# Designing a minibinder for the strand edge of PurS

An exposed β-strand offers backbone hydrogen bonds to almost any strand that lies alongside it. A binder must make that pairing specific, using side chains that suit the charged and nonpolar groups nearby. Here the strand belongs to PurS, a subunit of phosphoribosylformylglycinamidine synthase from Bacteroidota, and its partner is a 70-residue minibinder. None of these binders has been made or tested; all structures and binding effects are predictions.

Target sequence: MKFIAHIDVMPLKELLDPQGKAVQAALKQLGLNQTEDVRIGKHIELTLESADASEARQIAEQACEQLLANPVMEYAHIQIVPAPDSQAS

Starting binder: GELIIELDLYFKDKDGESQYVYVRLKDLGEEFDSEEEARKIAERVLDALIRLFEALGAEVDWSASIRISS

The binder's second strand and the following loop, from Ser18 to Lys26, run antiparallel to the target from His43 back to Gln34. The binder's helix lays Leu49, Leu52 and Phe53 against the target's helical residues Leu27, Ala26 and Val23. Every substitution is made in the best binder so far, called the incumbent, and each variant is judged against it.

## Ser18 to Gln and Tyr20 to Ala

Introducing these substitutions is predicted to raise binding. Both strand positions keep their backbone hydrogen bonds, to target His43 and Gly41 respectively. Ala20 still touches target Asp8 but gives up Met10. Meanwhile, binder Tyr10 and Tyr22 settle against Asp8, with Tyr22 forming a hydrogen bond to it and losing its packing on target Arg39. Removing one ring may make room for its neighbors, although the two substitutions cannot be credited separately. This variant becomes the incumbent.

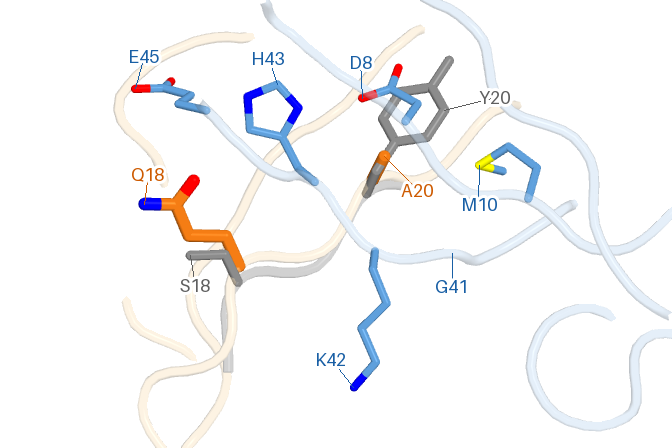
Ser18 to Gln and Tyr20 to Ala, with old side chains gray, new ones orange, and target residues including Asp8, Met10 and His43 blue. Here and below, any dashes link polar atoms that lie close in one sampled model; only those that persist from model to model count as bonds in the text.

## Ala20 to Val and Arg24 to His

Upon these substitutions, the modelled complex forms about as readily. Val20 adds packing against target Gly41, while His24 keeps the strand pairing but loses arginine's salt bridge to target Glu36. Gain and loss may cancel, or both may be minor. The incumbent stays.

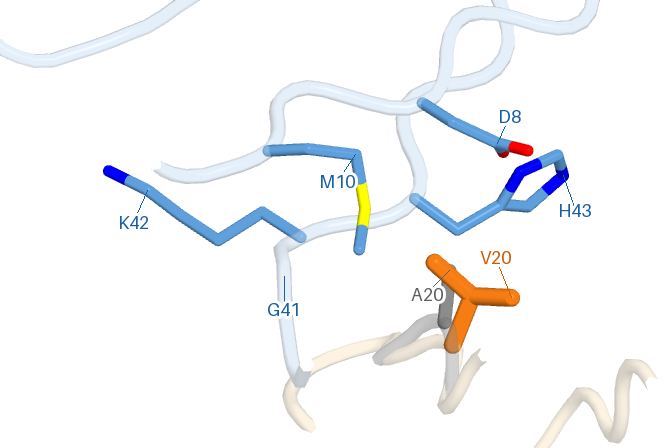
Ala20 to Val, near target Asp8, Met10 and Gly41.

## Gln18 to Asn and Leu52 to Met

This variant of the incumbent is a weaker predicted binder. The shorter Asn18 retains the same contacts with target His43. On the binder's helix, Met52 keeps target Ala26 but exchanges target Val23 for Leu27. These modest changes do not clearly explain the decline, and neither substitution is kept.

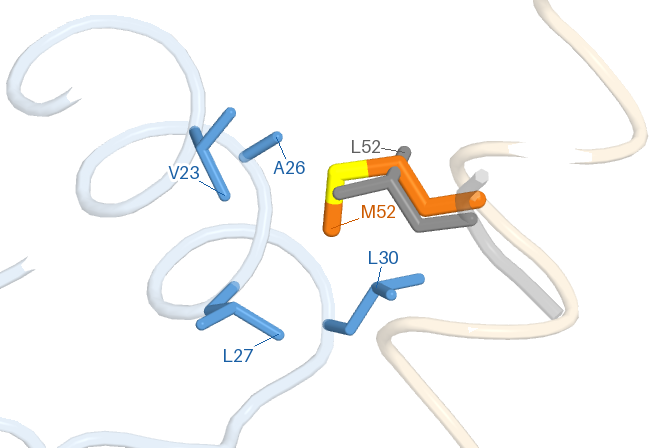
Leu52 to Met, beside target Val23, Ala26, Leu27 and Leu30.

## Arg24 to Tyr and Arg44 to Val

In this variant, predicted recognition of the target is far poorer. The incumbent's Arg24 pairs with the backbone of target Glu36 and Asp37 and forms a salt bridge to Glu36, while its helical Arg44 only grazes target Leu32. The variant cannot be placed reliably, so its contacts are unknown. Removing two positive charges, one beside an acidic stretch, may contribute. Both arginines stay.

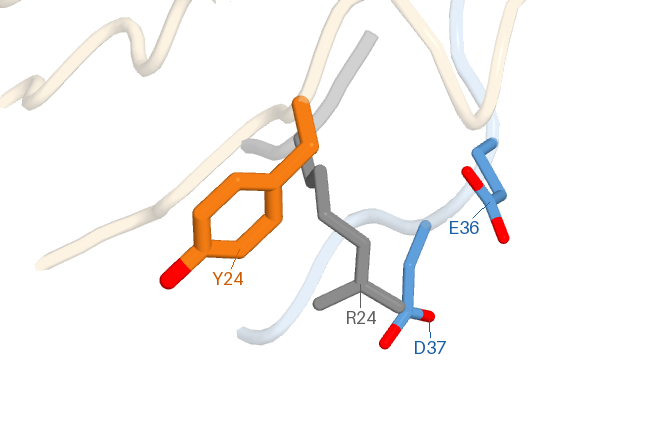
Arg24 to Tyr, with the variant superimposed on the earlier design's pose, near target Glu36 and Asp37.

## Gln19 to Phe and Val45 to Ala

Against the incumbent, the advantage in predicted binding goes to the variant. Phe19, like the glutamine before it, only brushes the target strand around Gly41 to His43. The smaller Ala45 on the helix rests against target Leu32, and the binder's loop gains contacts, Leu28 with target Asn33 and Gln34, and Phe32 with Gln34. A few others lapse, including a hydrogen bond from binder Lys26 to Asn33. The contacts alone do not reveal which substitution matters. Both are carried forward.

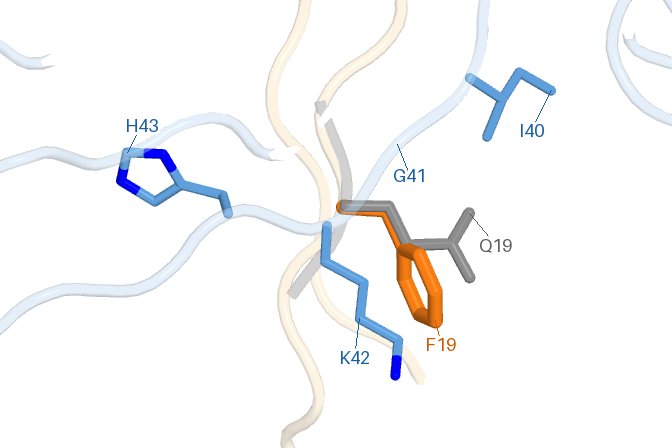
Gln19 to Phe, alongside target Ile40, Gly41, Lys42 and His43.

## Phe19 to His and Leu25 to Lys

Introducing this pair is expected to lower binding sharply. No dependable model of the complex emerges. In the incumbent, Leu25 lies against target Gln34 and Thr35, and lysine would put a charge where a nonpolar side chain packs. Histidine also makes position 19 more polar, so either change could be responsible. The incumbent stands.

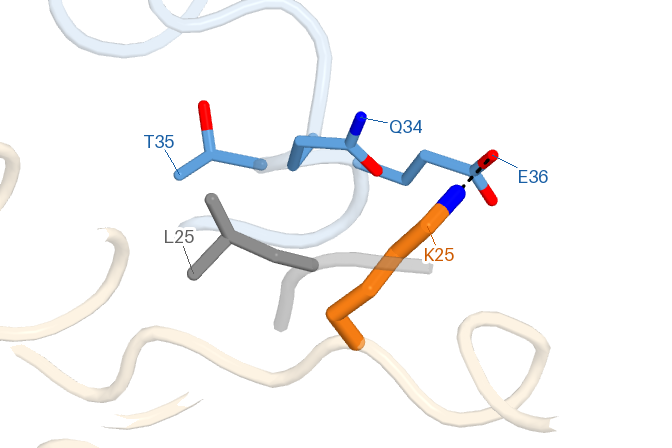
Leu25 to Lys, near target Gln34, Thr35 and Glu36.

## Tyr22 to Phe and Leu25 to Phe

With these substitutions, the complex is predicted to form much less readily. Phe22 still lies against target Asp8 and Met10 but lacks the hydroxyl that donates a hydrogen bond to Asp8. The bulkier Phe25 keeps target Gln34 and loses Thr35, and the salt bridge from binder Arg24 to target Glu36 disappears. Lost polar bonds and a poorer fit at position 25 are both plausible causes. Neither substitution is kept.

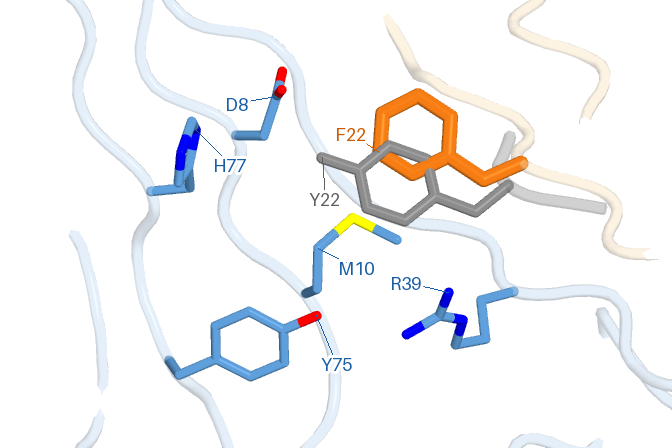
Tyr22 to Phe, among target Asp8, Met10, Arg39, Tyr75 and His77.

## Leu28 to Val

This variant is computed to bind about as effectively as the incumbent. The shorter loop side chain no longer reaches target Asn33 and Gln34, while binder Arg24 gains a salt bridge to target Asp37. The loop contact may be dispensable, or the new charge pair may offset its loss. Leu28 remains.

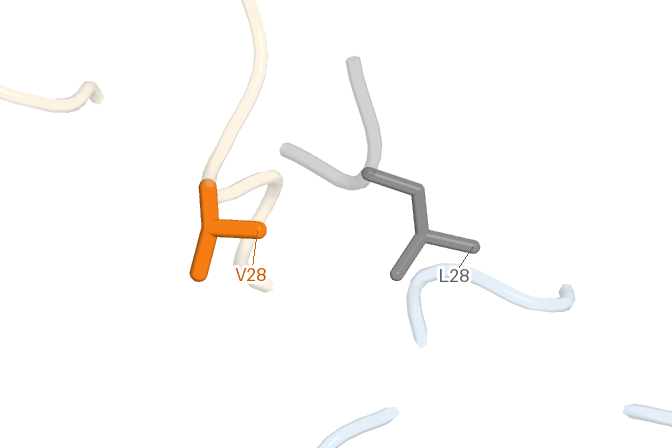
Leu28 to Val, with the old binder superimposed on the new pose and no target residue near enough to draw.

## Gln18 to Arg

In the Arg18 variant, predicted recognition of the target is better. Arginine preserves the backbone hydrogen bond and packing with target His43, and its long, positive side chain reaches target Glu45 to form a salt bridge. Hydrogen bonds also appear from binder Tyr10 to target Gln79 and from binder Trp62 to target His6. The substitution stands alone, so the gain belongs to it, probably through charge pairing, even though binder Asp61 now sits near the like charge of Glu45. This variant becomes the incumbent.

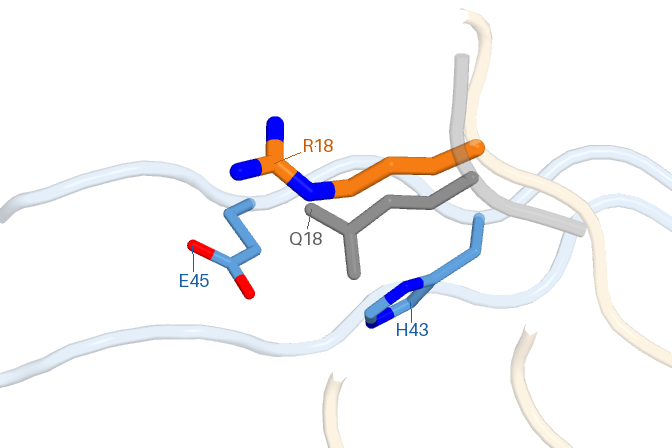
Gln18 to Arg, with target His43 and Glu45.

## Phe32 to Met

Between this variant and the incumbent, predicted binding is roughly a tie. The binder's Phe32 leans on target Gln34, whereas the flexible methionine finds no lasting contact, and binder Glu31 also stops packing there. This part of the loop appears to contribute little. Phe32 is retained.

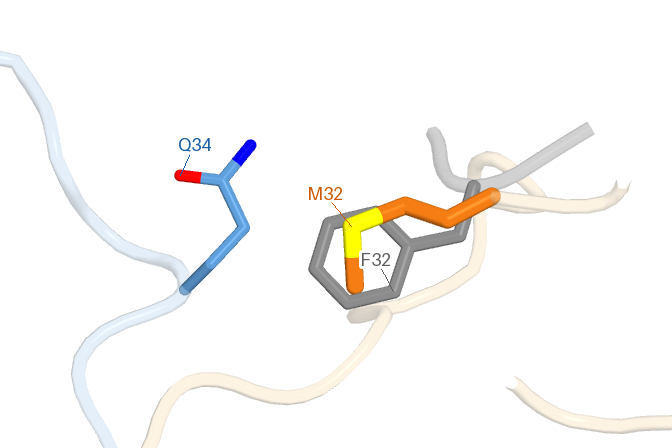
Phe32 to Met, near target Gln34.

## Leu28 to Val and Asp61 to Ser

Introducing these two loop substitutions is predicted to lower binding greatly. Ser61 removes a negative charge near target Glu45, which should ease repulsion, but Val28 loses target Asn33 and Gln34. In addition, binder Tyr10 loses its hydrogen bond to target Gln79, and binder Trp62 parts from target His6. Since Val28 alone is tolerated in the earlier incumbent, these indirect losses may matter, although they do not clearly account for so large a decline. The incumbent is unchanged.

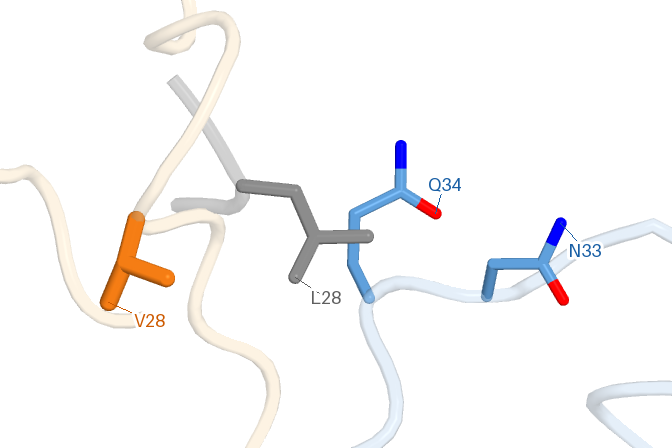
Leu28 to Val, near target Asn33 and Gln34.

## Lys26 to Ile

Upon this loop substitution, the modelled complex forms less readily. Isoleucine keeps both the backbone hydrogen bond to target Gln34 and the packing against Glu36, though the distant bond from binder Trp62 to target His6 is lost. A positive lysine probably suits the acidic Glu36 better than a branched hydrocarbon does, even without a salt bridge. Lys26 stays.

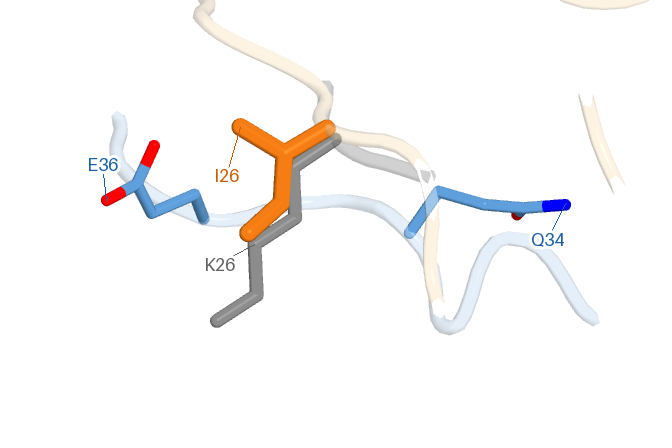
Lys26 to Ile, beside target Gln34 and Glu36.

## Leu28 to Val and Leu49 to Ala

This variant is expected to be about as effective a binder as the incumbent. Val28 again falls short of target Asn33 and Gln34, and Ala49 on the helix keeps only a trace of leucine's contact with target Leu27. Neither leucine seems essential in this setting, but trimming them brings no gain, and both remain.

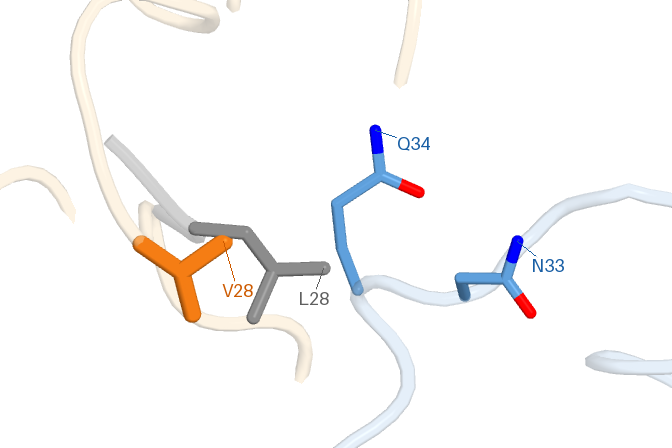
Leu28 to Val, with target Asn33 and Gln34.

## Ile41 to Tyr

In the Tyr41 variant, predicted recognition is poorer. Isoleucine at this helix position scarcely reaches target Leu32 and Gln34, whereas tyrosine presses against both and forms a hydrogen bond to the Gln34 backbone. However, binder Leu25 and Phe32 lose their packing with Gln34, and binder Leu28 loses target Asn33. The large ring seems to gain its contacts by displacing its neighbors. Ile41 is kept.

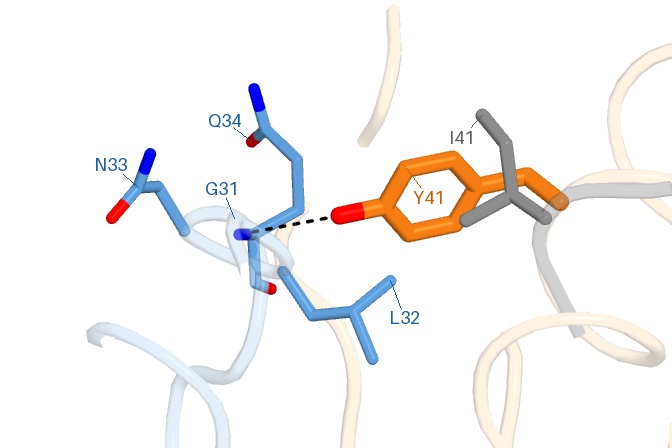
Ile41 to Tyr, beside target Gly31, Leu32, Asn33 and Gln34.

## Leu52 to Ile

Set against the incumbent, this variant roughly ties in predicted binding. The incumbent's Leu52 only skims target Val23 and Ala26, and its isomer rests on target Leu27 instead. Shifting a nonpolar contact along the target helix apparently changes little, so Leu52 stays.

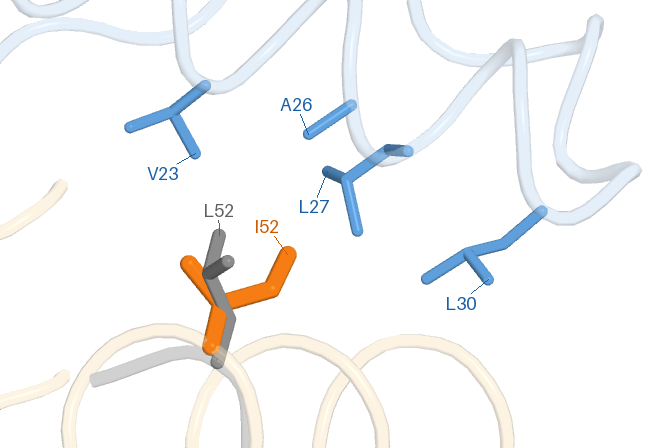
Leu52 to Ile, near target Val23, Ala26, Leu27 and Leu30.

## Leu28 to Ile

Introducing isoleucine here is predicted to leave binding intact. It matches leucine in size and nonpolar character and touches the same target residues, Asn33 and Gln34. Binder Glu31 stops packing against Gln34 at no evident cost. The incumbent stands.

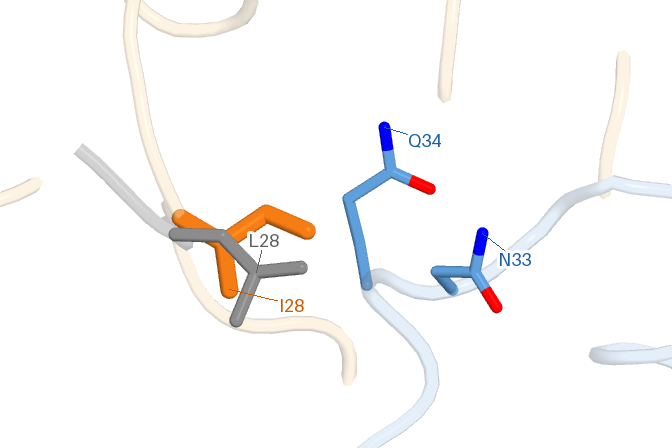
Leu28 to Ile, beside target Asn33 and Gln34.

## Asp61 to Ser and Ser63 to Arg

With these loop substitutions, the complex is computed to form about as readily. Ser61 removes the like charge near target Glu45 and lightly touches His43, while position 63 makes no persistent target contact as either residue. Relieving the apparent repulsion brings no visible benefit. Ser61 is nonetheless tolerated here, suggesting that its poor showing with Val28 depends on the combination. Neither substitution is adopted.

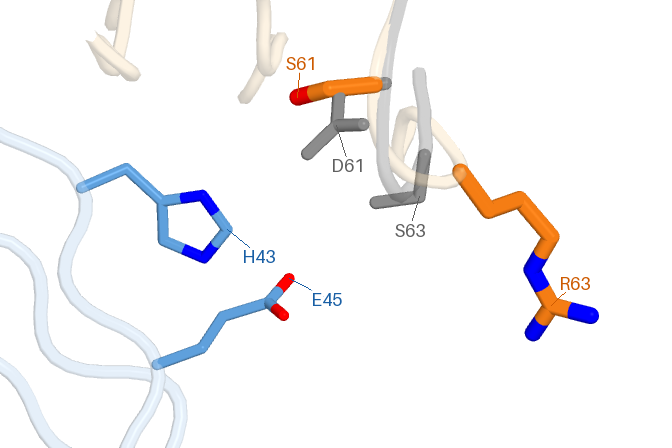
Asp61 to Ser and Ser63 to Arg, with target His43 and Glu45.

## Phe19 to Thr and Ala48 to Ile

This variant is a far weaker predicted binder than the incumbent. Thr19, like phenylalanine, hardly meets the target strand. On the helix, Ile48 packs against target Leu30 and Leu32, which alanine only grazes, but binder Leu28 loses target Asn33 and Gln34, and binder Tyr10 loses its bond to target Gln79. Added bulk may shift the helix, or losing the ring may unsettle the binder's own packing. Both substitutions are discarded.

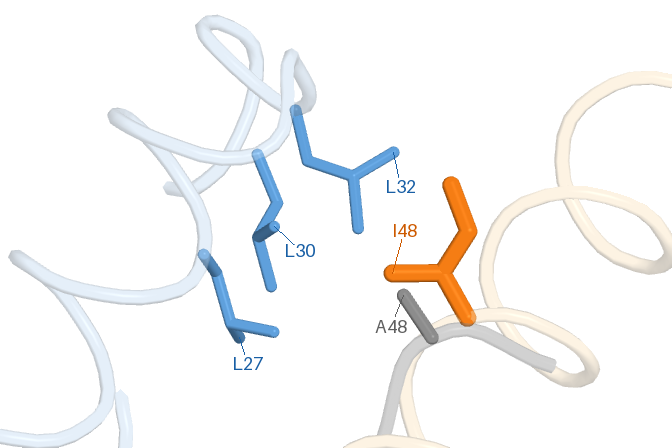
Ala48 to Ile, near target Leu27, Leu30 and Leu32.

## Ala45 to Val

In this variant, which restores the starting residue, predicted recognition is intact. Val45 gives up packing on target Leu32. Binder Lys26 regains contacts with target Asn33 and Gln34 as binder Leu28 loses them, and the salt bridge from binder Arg24 to target Glu36 lapses. Because the reversal costs little, Phe19 is the likelier source of the earlier joint gain, although its slight target contacts do not explain why. Ala45 stays.

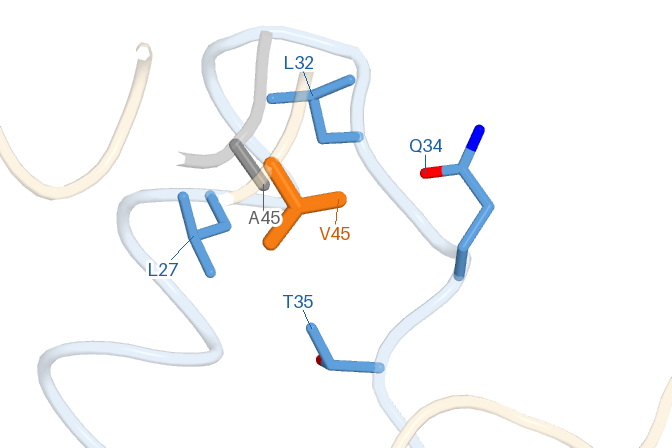
Ala45 to Val, among target Leu27, Leu32, Gln34 and Thr35.

## The final design and what PurS asks of a binder

The best design is the Gln18 to Arg variant. Relative to the start it carries Ser18 to Arg, Gln19 to Phe, Tyr20 to Ala and Val45 to Ala. Its predicted binding is far better, and its interface is modelled with confidence.

Final binder: GELIIELDLYFKDKDGERFAVYVRLKDLGEEFDSEEEARKIAERALDALIRLFEALGAEVDWSASIRISS

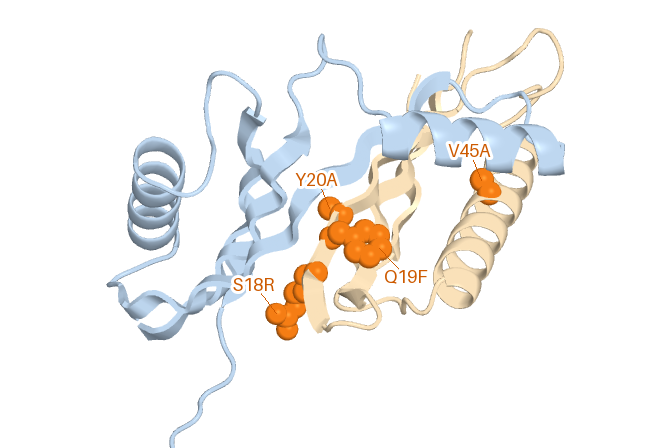
The whole final complex, with the target pale blue, the binder pale orange, and side chains that differ from the start as orange spheres.

The predictions favor a binder whose residues 18 to 26 pair with the target's backbone while their side chains complement its acidic groups. That means arginine at 18 for target Glu45, tyrosine at 22 for target Asp8, and lysine at 26 beside target Glu36. Binder Arg24 also suits Glu36, although some variants lose that salt bridge without penalty. A small residue at 20 appears to leave room for binder Tyr10 and Tyr22, and Tyr10 and Trp62 extend the binder's hydrogen bonding to target Gln79 and His6. Phenylalanine at 19 and leucine at 25 are favored too, though the evidence for them, as for positions 20 and 22, comes from paired substitutions.

The binder's nonpolar contacts at 28, 32, 45, 49 and 52 are more forgiving, but a substitution tolerated in one setting can be costly in another. The predictions argue against a large ring at 41 and a branched hydrocarbon at 26, and less certainly against bulk at 48 and a charge or ring at 25. Added contact with the target loop around Leu32 is best avoided when it displaces packing that the binder already has.